Scientist: The target is a hemerythrin-like domain-containing protein from Microvirgula.

Target sequence: MKRHPLLQSLSREHQPALSLAVRLKRADAGQAVSVFAQLDQPALLTHFEEEERDWLPLLLADDERPLRERTLTEHRQLRAQLAAISDGDSARIADFAAALEAHVRFEERELFPLIERHLPG

Starting nanobody, numbered sequentially like the target: QVKLEESGGGLVQAGRSLRLSCAASEHFLGYKAHGWFRQAPGKERESVAVISYDVNLQSYADSVKGRFTISRDNAKKTLYLQMNSLKPEDTAVYYCAAMENGFDPGDSWGQGTQVTVSS

Modelled complex:
Amino acid sequence: MKRHPLLQSLSREHQPALSLAVRLKRADAGQAVSVFAQLDQPALLTHFEEEERDWLPLLLADDERPLRERTLTEHRQLRAQLAAISDGDSARIADFAAALEAHVRFEERELFPLIERHLPG
Amino acid sequence: QVKLEESGGGLVQAGRSLRLSCAASEHFLGYKAHGWFRQAPGKERESVAVISYDVNLQSYADSVKGRFTISRDNAKKTLYLQMNSLKPEDTAVYYCAAMENGFDPGDSWGQGTQVTVSS
Repeated sequence: MKRHPLLQSLSREHQPALSLAVRLKRADAGQAVSVFAQLDQPALLTHFEEEERDWLPLLLADDERPLRERTLTEHRQLRAQLAAISDGDSARIADFAAALEAHVRFEERELFPLIERHLPG
Repeated sequence: QVKLEESGGGLVQAGRSLRLSCAASEHFLGYKAHGWFRQAPGKERESVAVISYDVNLQSYADSVKGRFTISRDNAKKTLYLQMNSLKPEDTAVYYCAAMENGFDPGDSWGQGTQVTVSS
């Protein structure tokens, strides 16, 4: 499916995030920490900020609000998981990987199509 | 921190128009989205209209679509809400805000401007 040009940069950022999440899910306990260290955390956090700043505010209709709130909730969960792992709780890496994969798929399948209804073309 | 001041409210008859203005500080351009909100007596504050300035898009609550138009003048650091075909249910205090973290403007609320629409 062709992504609207205004969302293409965000959608491209999903590819490495999804690839990392899948690699983390396949990693054993000994490998998980080193694979997690390959995550570009600043880029991921900037990605969340861009969505929250530029796109979520457009979702004002009553039937759009649940997806906006879900996005904010999942971003909050992922930020908390990143903080816990960075503080040494590496046992949380598997849960983070599952949550990250599900979140990326939700954005591509549900959130971005909803945003695209607001875009020209 | 953006300081916002609303003006342009008043008492008008149903079917008439008002234009609200929102003056902002030098930090206005640091926020990507700005909005108008309203709060009727005994009700929660609700979002009415949003403009995202770097993609030049507008969005509206269902209750005001087709009647209200949000716009922005970057040179004057001013946000506008043109309210046409006003109805008594539009009666509320209207606020503008710079939008952060989705729908929550944080501490950016101004004092508001009262709009009262008589039937």

Colleague: All the structures and binding effects here come from computation rather than measurement.

Scientist: The first trial is V50A+S59Q, both in the nanobody's CDR2. The starting design has no reliable placement on the target, so neither old residue has known contacts. Does affinity go up or down?

Colleague: Down, by prediction. The variant has no reliable placement either, so contacts can't explain the drop. The starting sequence remains the working design.

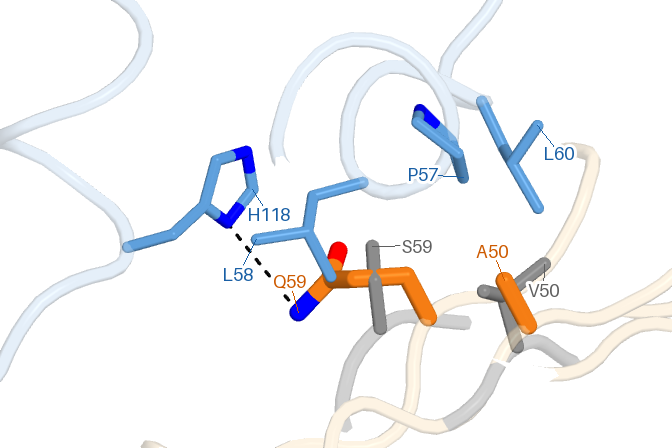
V50A+S59Q near target P57, L58 and L60, with old side chains in gray, new ones in orange and target residues in blue. Each close-up shows one of several predicted models, with close polar atoms joined by dashes; a bond that most other predictions lack is treated as absent in the text.

Scientist: Would L57Y+N101E, in CDR2 and CDR3, bind any differently? Again, the old residues have no established partners.

Colleague: Yes, it is predicted to bind more weakly. It adds an aromatic ring and a negative charge, but without a credible complex I can't blame either.

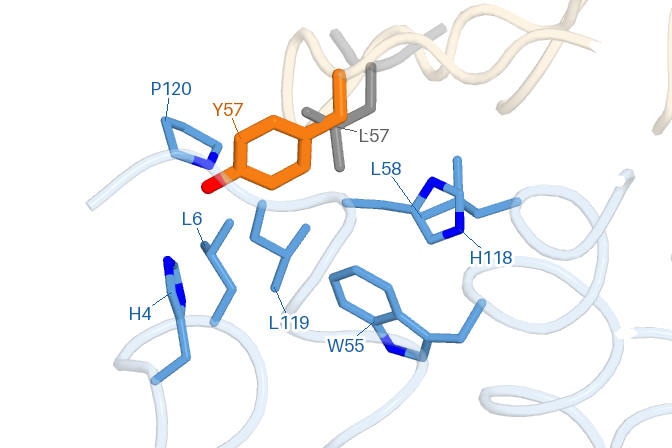
L57Y near target L6, W55, L58 and L119.

Scientist: S59L+G102I puts hydrophobic side chains at two small CDR2 and CDR3 positions with no known contacts. Would you expect that to destabilise the complex?

Colleague: Yes, the modelled complex is less stable. The extra hydrophobic surface brings no convincing binding arrangement, and the cause of the loss is unclear.

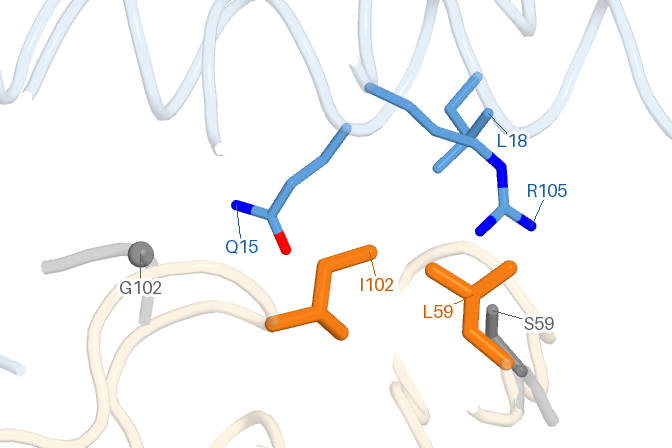
S59L+G102I, with the old binder laid onto the new pose, near target Q15, L18 and R105.

Scientist: S59N alone swaps that same unplaced serine for a larger polar residue. Keep it or drop it?

Colleague: Drop it; predicted binding suffers. This time the loss belongs to position 59, although there are still no trustworthy contacts to explain it.

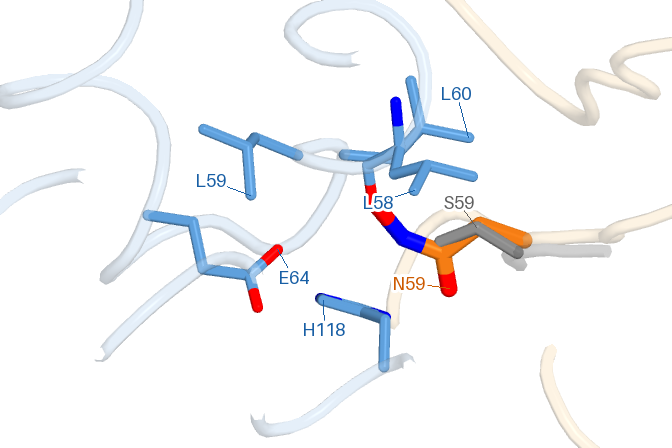
S59N near target L58, L59 and L60.

Scientist: D54K reverses a charge in CDR2, where the aspartate has no known partner. Which way does it push affinity?

Colleague: Up, and by a lot in the prediction. The nanobody now has a credible placement, with its K54 resting against the target's D54 and forming a salt bridge. The old aspartate would presumably have repelled that acid, so the edit may both remove a repulsion and add an attraction. This becomes the working design.

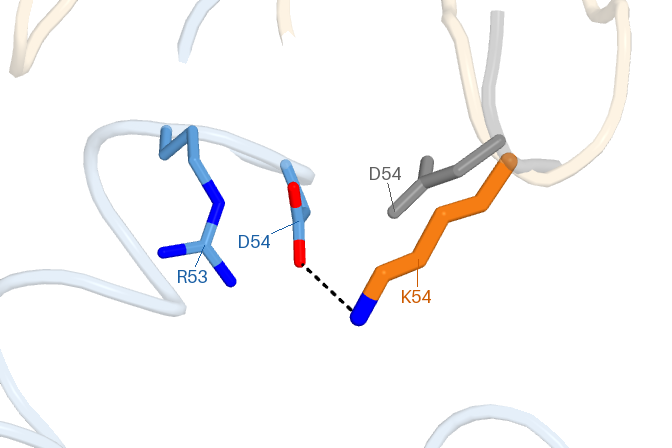
The nanobody's D54K near target R53 and D54.

Scientist: Next is A33V+S52N. In CDR1, A33 lies against target P57, and in CDR2, S52 only grazes target L58. Does binding change?

Colleague: Yes, it is predicted to strengthen, and we carry both edits forward. V33 reaches target D54 as well as P57, and N52 hydrogen-bonds to the backbone of target D54. The nanobody's K54 loses its packing there but keeps the salt bridge. A fuller hydrophobic contact and a new polar anchor could both help, and I can't divide the credit.

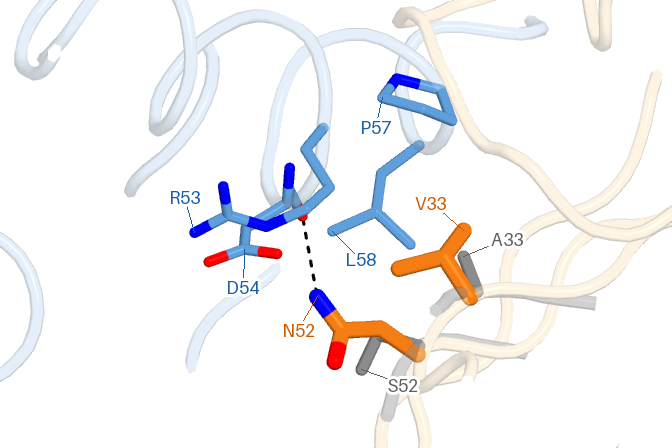
A33V+S52N near target D54, P57 and L58.

Scientist: G106F replaces a CDR3 glycine that has no lasting contact with the target. Would it destabilise the complex?

Colleague: No, computed stability stays about the same. The phenylalanine finds no consistent partner either, and a large hydrophobic group probably offers little unless it is buried. We stay with glycine.

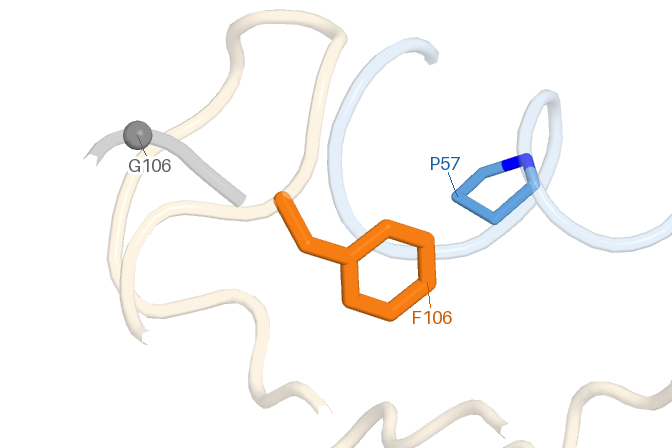
G106F, with the old binder laid onto the new pose, near target P57.

Scientist: N52I replaces the asparagine that hydrogen-bonds to the backbone of target D54. Would you keep that variant?

Colleague: No, predicted binding weakens. I52 sits against target L58, and the nanobody's F103 gains contact with target L56, but the hydrogen bond is gone. I infer that a polar amide suits this spot beside the target's backbone better than a branched hydrocarbon does.

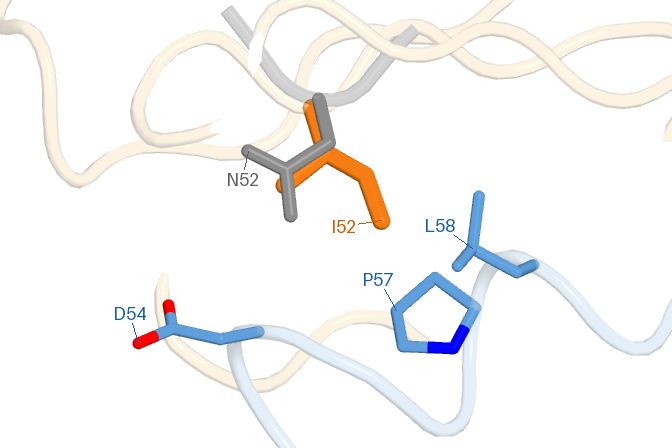
N52I near target D54, P57 and L58.

Scientist: Now V50R+S59D. The nanobody's V50 nestles against target P57 and L60, while S59 touches target L58 and hydrogen-bonds to its backbone. Is affinity higher or lower?

Colleague: Much lower, as modelled, and the nanobody no longer docks convincingly. Both edits bring charge to a patch of proline and leucines, where shedding water would probably be costly. Either could be responsible.

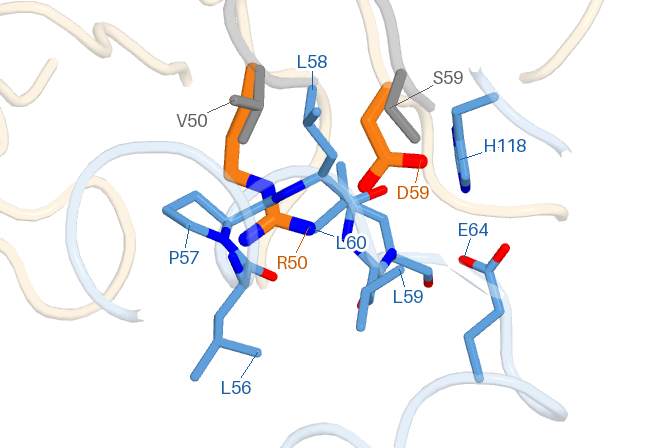
V50R+S59D, with the variant laid onto the earlier design's pose, near target P57, L58 and L60.

Scientist: N52H+S59I changes the residues that hydrogen-bond to the backbone at target D54 and L58, respectively. Would it bind differently from the working design?

Colleague: Yes, far more weakly in the prediction, with no dependable placement left. Histidine is bulkier than asparagine and isoleucine has no hydroxyl, so both anchors may be disturbed at once.

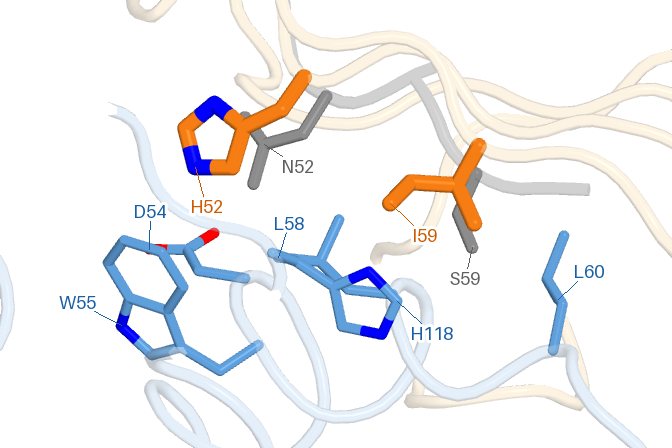
N52H+S59I near target D54, W55 and L58.

Scientist: What about V50A+L57I? V50 touches target P57 and L60, and the nanobody's L57 touches target L58 and L119. Is the complex destabilised?

Colleague: No, its predicted stability hardly moves. A50 only brushes target P57, L58 and L60, while I57 contacts target L119 and P120. These positions seem to tolerate modest hydrophobic swaps, though one edit could be offsetting the other. The working design is unchanged.

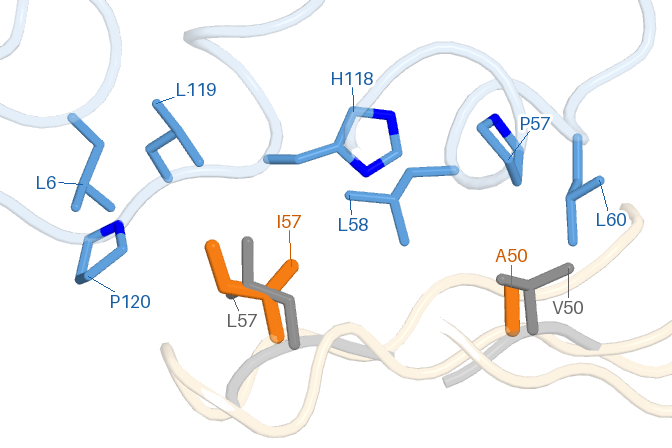
V50A+L57I near target P57, L60, L119 and P120.

Scientist: N52F+S59N again replaces the nanobody's links to the backbone at target D54 and L58. Keep or drop?

Colleague: Drop it; predicted binding falls sharply and the placement becomes unreliable. A phenyl ring can't reproduce the hydrogen bond of N52, and asparagine may be too large at 59. The pair doesn't tell us which matters more.

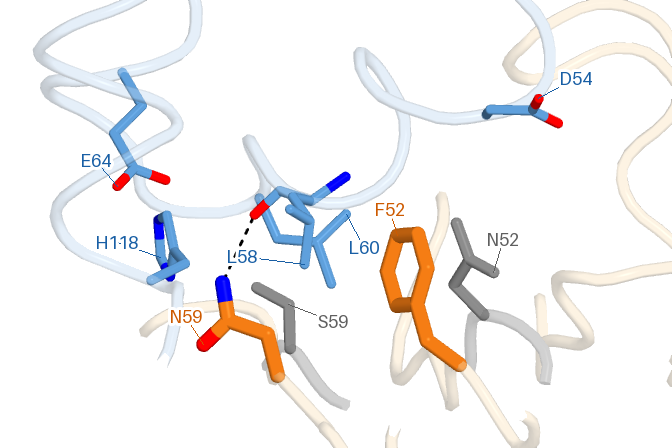
N52F+S59N near target D54, L58 and L60.

Scientist: S59D on its own alters just the serine that touches target L58 and bonds to its backbone. Up or down?

Colleague: Steeply down, by prediction, with no credible complex. So this edit is damaging even without V50R. Aspartate is larger and charged, and it can't normally donate a hydrogen bond as a hydroxyl can, which may all count against it beside a leucine.

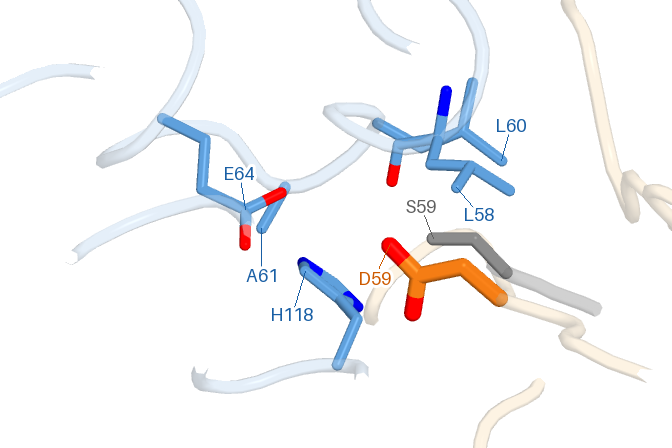
S59D near target L58, L60 and E64.

Scientist: K54H+V55M is in CDR2. The nanobody's K54 forms the salt bridge to target D54, and V55 lies against target L6 and W55. Any difference in binding?

Colleague: Essentially none is predicted, so we don't adopt it. M55 keeps both hydrophobic partners, H54 makes no persistent contact, and N52 loses its hydrogen bond. Perhaps methionine compensates, or perhaps neither polar link is indispensable. That also suggests the N52I penalty involved more than a missing hydrogen bond.

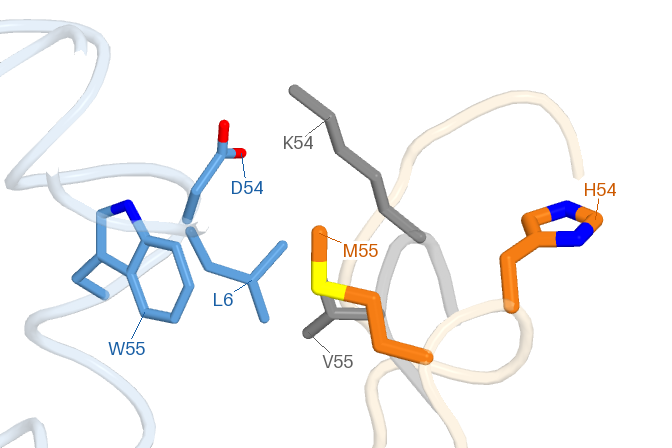
K54H+V55M near target L6, D54 and W55.

Scientist: S59V puts a small hydrophobic residue in place of the serine bonded to the backbone of target L58. Would you expect a less stable complex?

Colleague: Yes, much less stable in the model, and the placement is no longer trustworthy. Valine is uncharged, so charge can't be the whole problem at 59. The site probably needs serine's compact size, its hydroxyl or both.

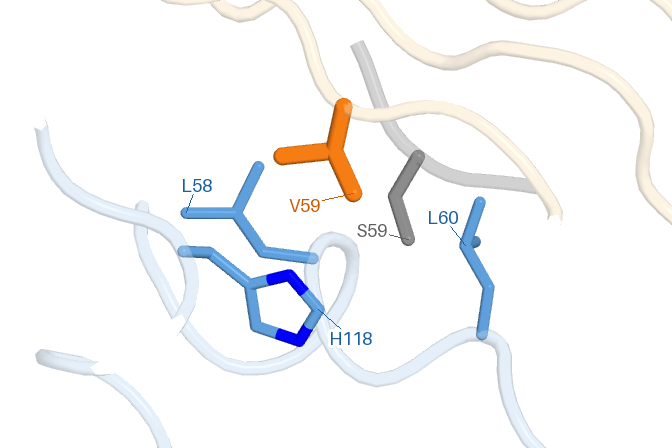
S59V near target L58, L60 and H118.

Scientist: S59N+G102N changes that serine at target L58, plus a CDR3 glycine that just skims target E52 and R53. Is it one to keep?

Colleague: No, predicted binding suffers badly, with no convincing docking. I can't separate the edits, but I suspect S59N, which was also unfavorable alone in the starting design. Being able to hydrogen-bond may not be enough at 59 if the geometry differs from serine's.

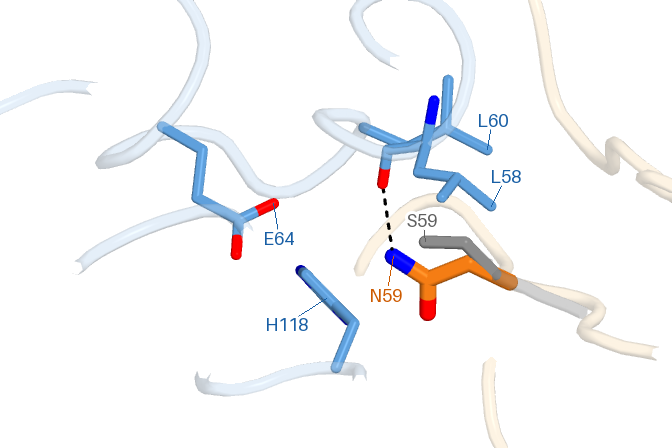
S59N, from S59N+G102N, near target L58, L60 and E64.

Scientist: Consider K54Y+F103T. K54 pairs with target D54, and F103 in CDR3 leans on target P57 and R68. Does affinity rise or fall?

Colleague: Neither, the prediction suggests, so the working design stands. Y54 has no regular partner, and T103 contacts target L56 and P57, giving up R68. The salt bridge again looks dispensable, so much of the gain from D54K may have come from removing the acid. Position 103 apparently can cover target P57 without a ring.

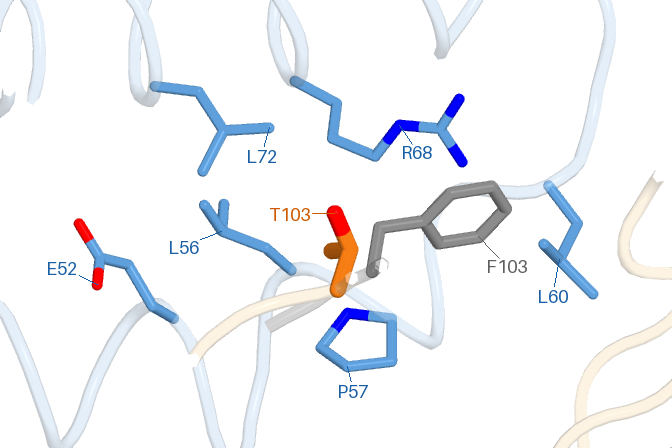
F103T, from K54Y+F103T, near target L56, P57 and R68.

Scientist: Would G102E alone change binding? The glycine makes only glancing contact with target E52 and R53.

Colleague: No, computed binding is essentially the same, and we keep glycine. E102 rests against target E52, with no salt bridge to R53. Any benefit from the added contact may be cancelled by bringing two acids together.

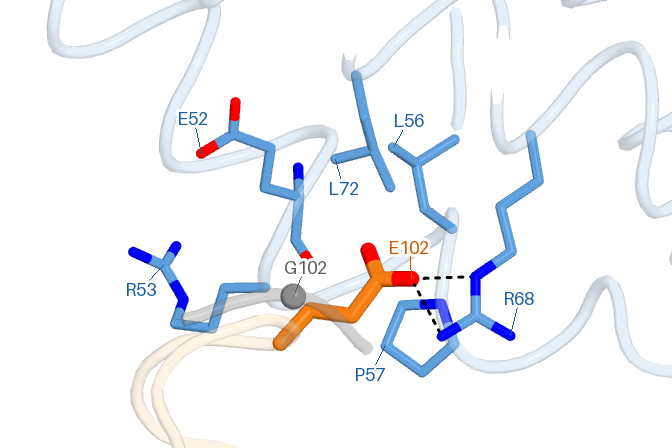
G102E near target E52, R53 and L56.

Scientist: K32A+V55Y changes a CDR1 lysine with no stable target contact and the CDR2 valine against target L6 and W55. Does that destabilise the complex?

Colleague: No, it is predicted to stabilise it, and this becomes the working design. A32 stays clear of the target, Y55 contacts target L6 and W55, and the nanobody's L57 now reaches target W55 too. An aromatic ring plausibly covers that leucine and tryptophan better than valine does, but an indirect contribution from K32A can't be excluded.

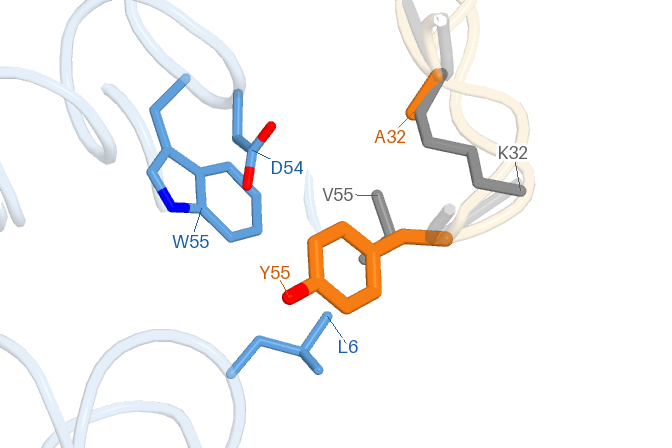
K32A+V55Y near target L6, D54 and W55.

Scientist: Which design is best overall?

Colleague: That one, carrying K32A+A33V+S52N+D54K+V55Y. It is predicted to bind far better than the start, with moderate confidence in the modelled interface.

Final sequence: QVKLEESGGGLVQAGRSLRLSCAASEHFLGYAVHGWFRQAPGKERESVAVINYKYNLQSYADSVKGRFTISRDNAKKTLYLQMNSLKPEDTAVYYCAAMENGFDPGDSWGQGTQVTVSS

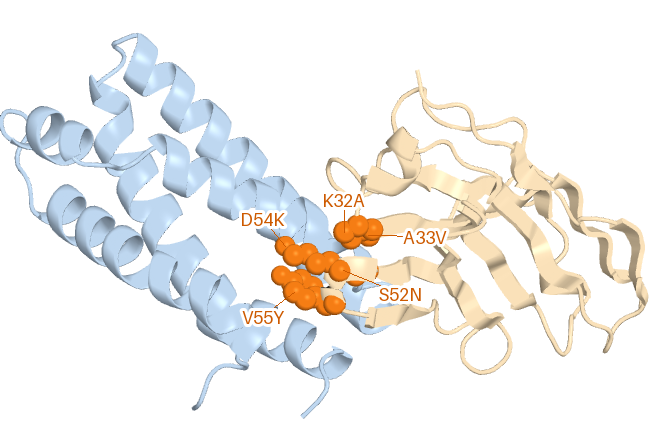
The whole final complex, with the target in pale blue, the binder in pale orange and side chains that differ from the start as orange spheres.

Scientist: So what does this target want from a binder?

Colleague: The predictions favor hydrophobic cover over two neighboring patches. Target P57 is surrounded by the nanobody's V33, V50, M99 and F103, with V50 and F103 also reaching target L60, and F103 reaching target R68. On the other patch, the nanobody's Y55 covers target L6 and W55, and its L57 contacts target W55, L58 and L119. Several of these positions tolerated swaps in paired edits, with aromatic bulk at 55 looking promising.

The polar positions are more selective. The predictions favor serine at nanobody position 59 and asparagine at 52, hydrogen-bonded to the backbone at target L58 and D54, respectively. The nanobody's framework D62 also touches target A61 and bonds to the backbone of target D62, despite the nearby like charge, but no trial tests it.

They disfavor an acid at nanobody position 54, although the K54 salt bridge seems optional and isn't among the final contacts. They also disfavor isoleucine at 52, and show no reward for the larger side chains tried alone at 102 and 106. Above all, they argue against replacing S59, since every variant that did so is predicted to bind more weakly.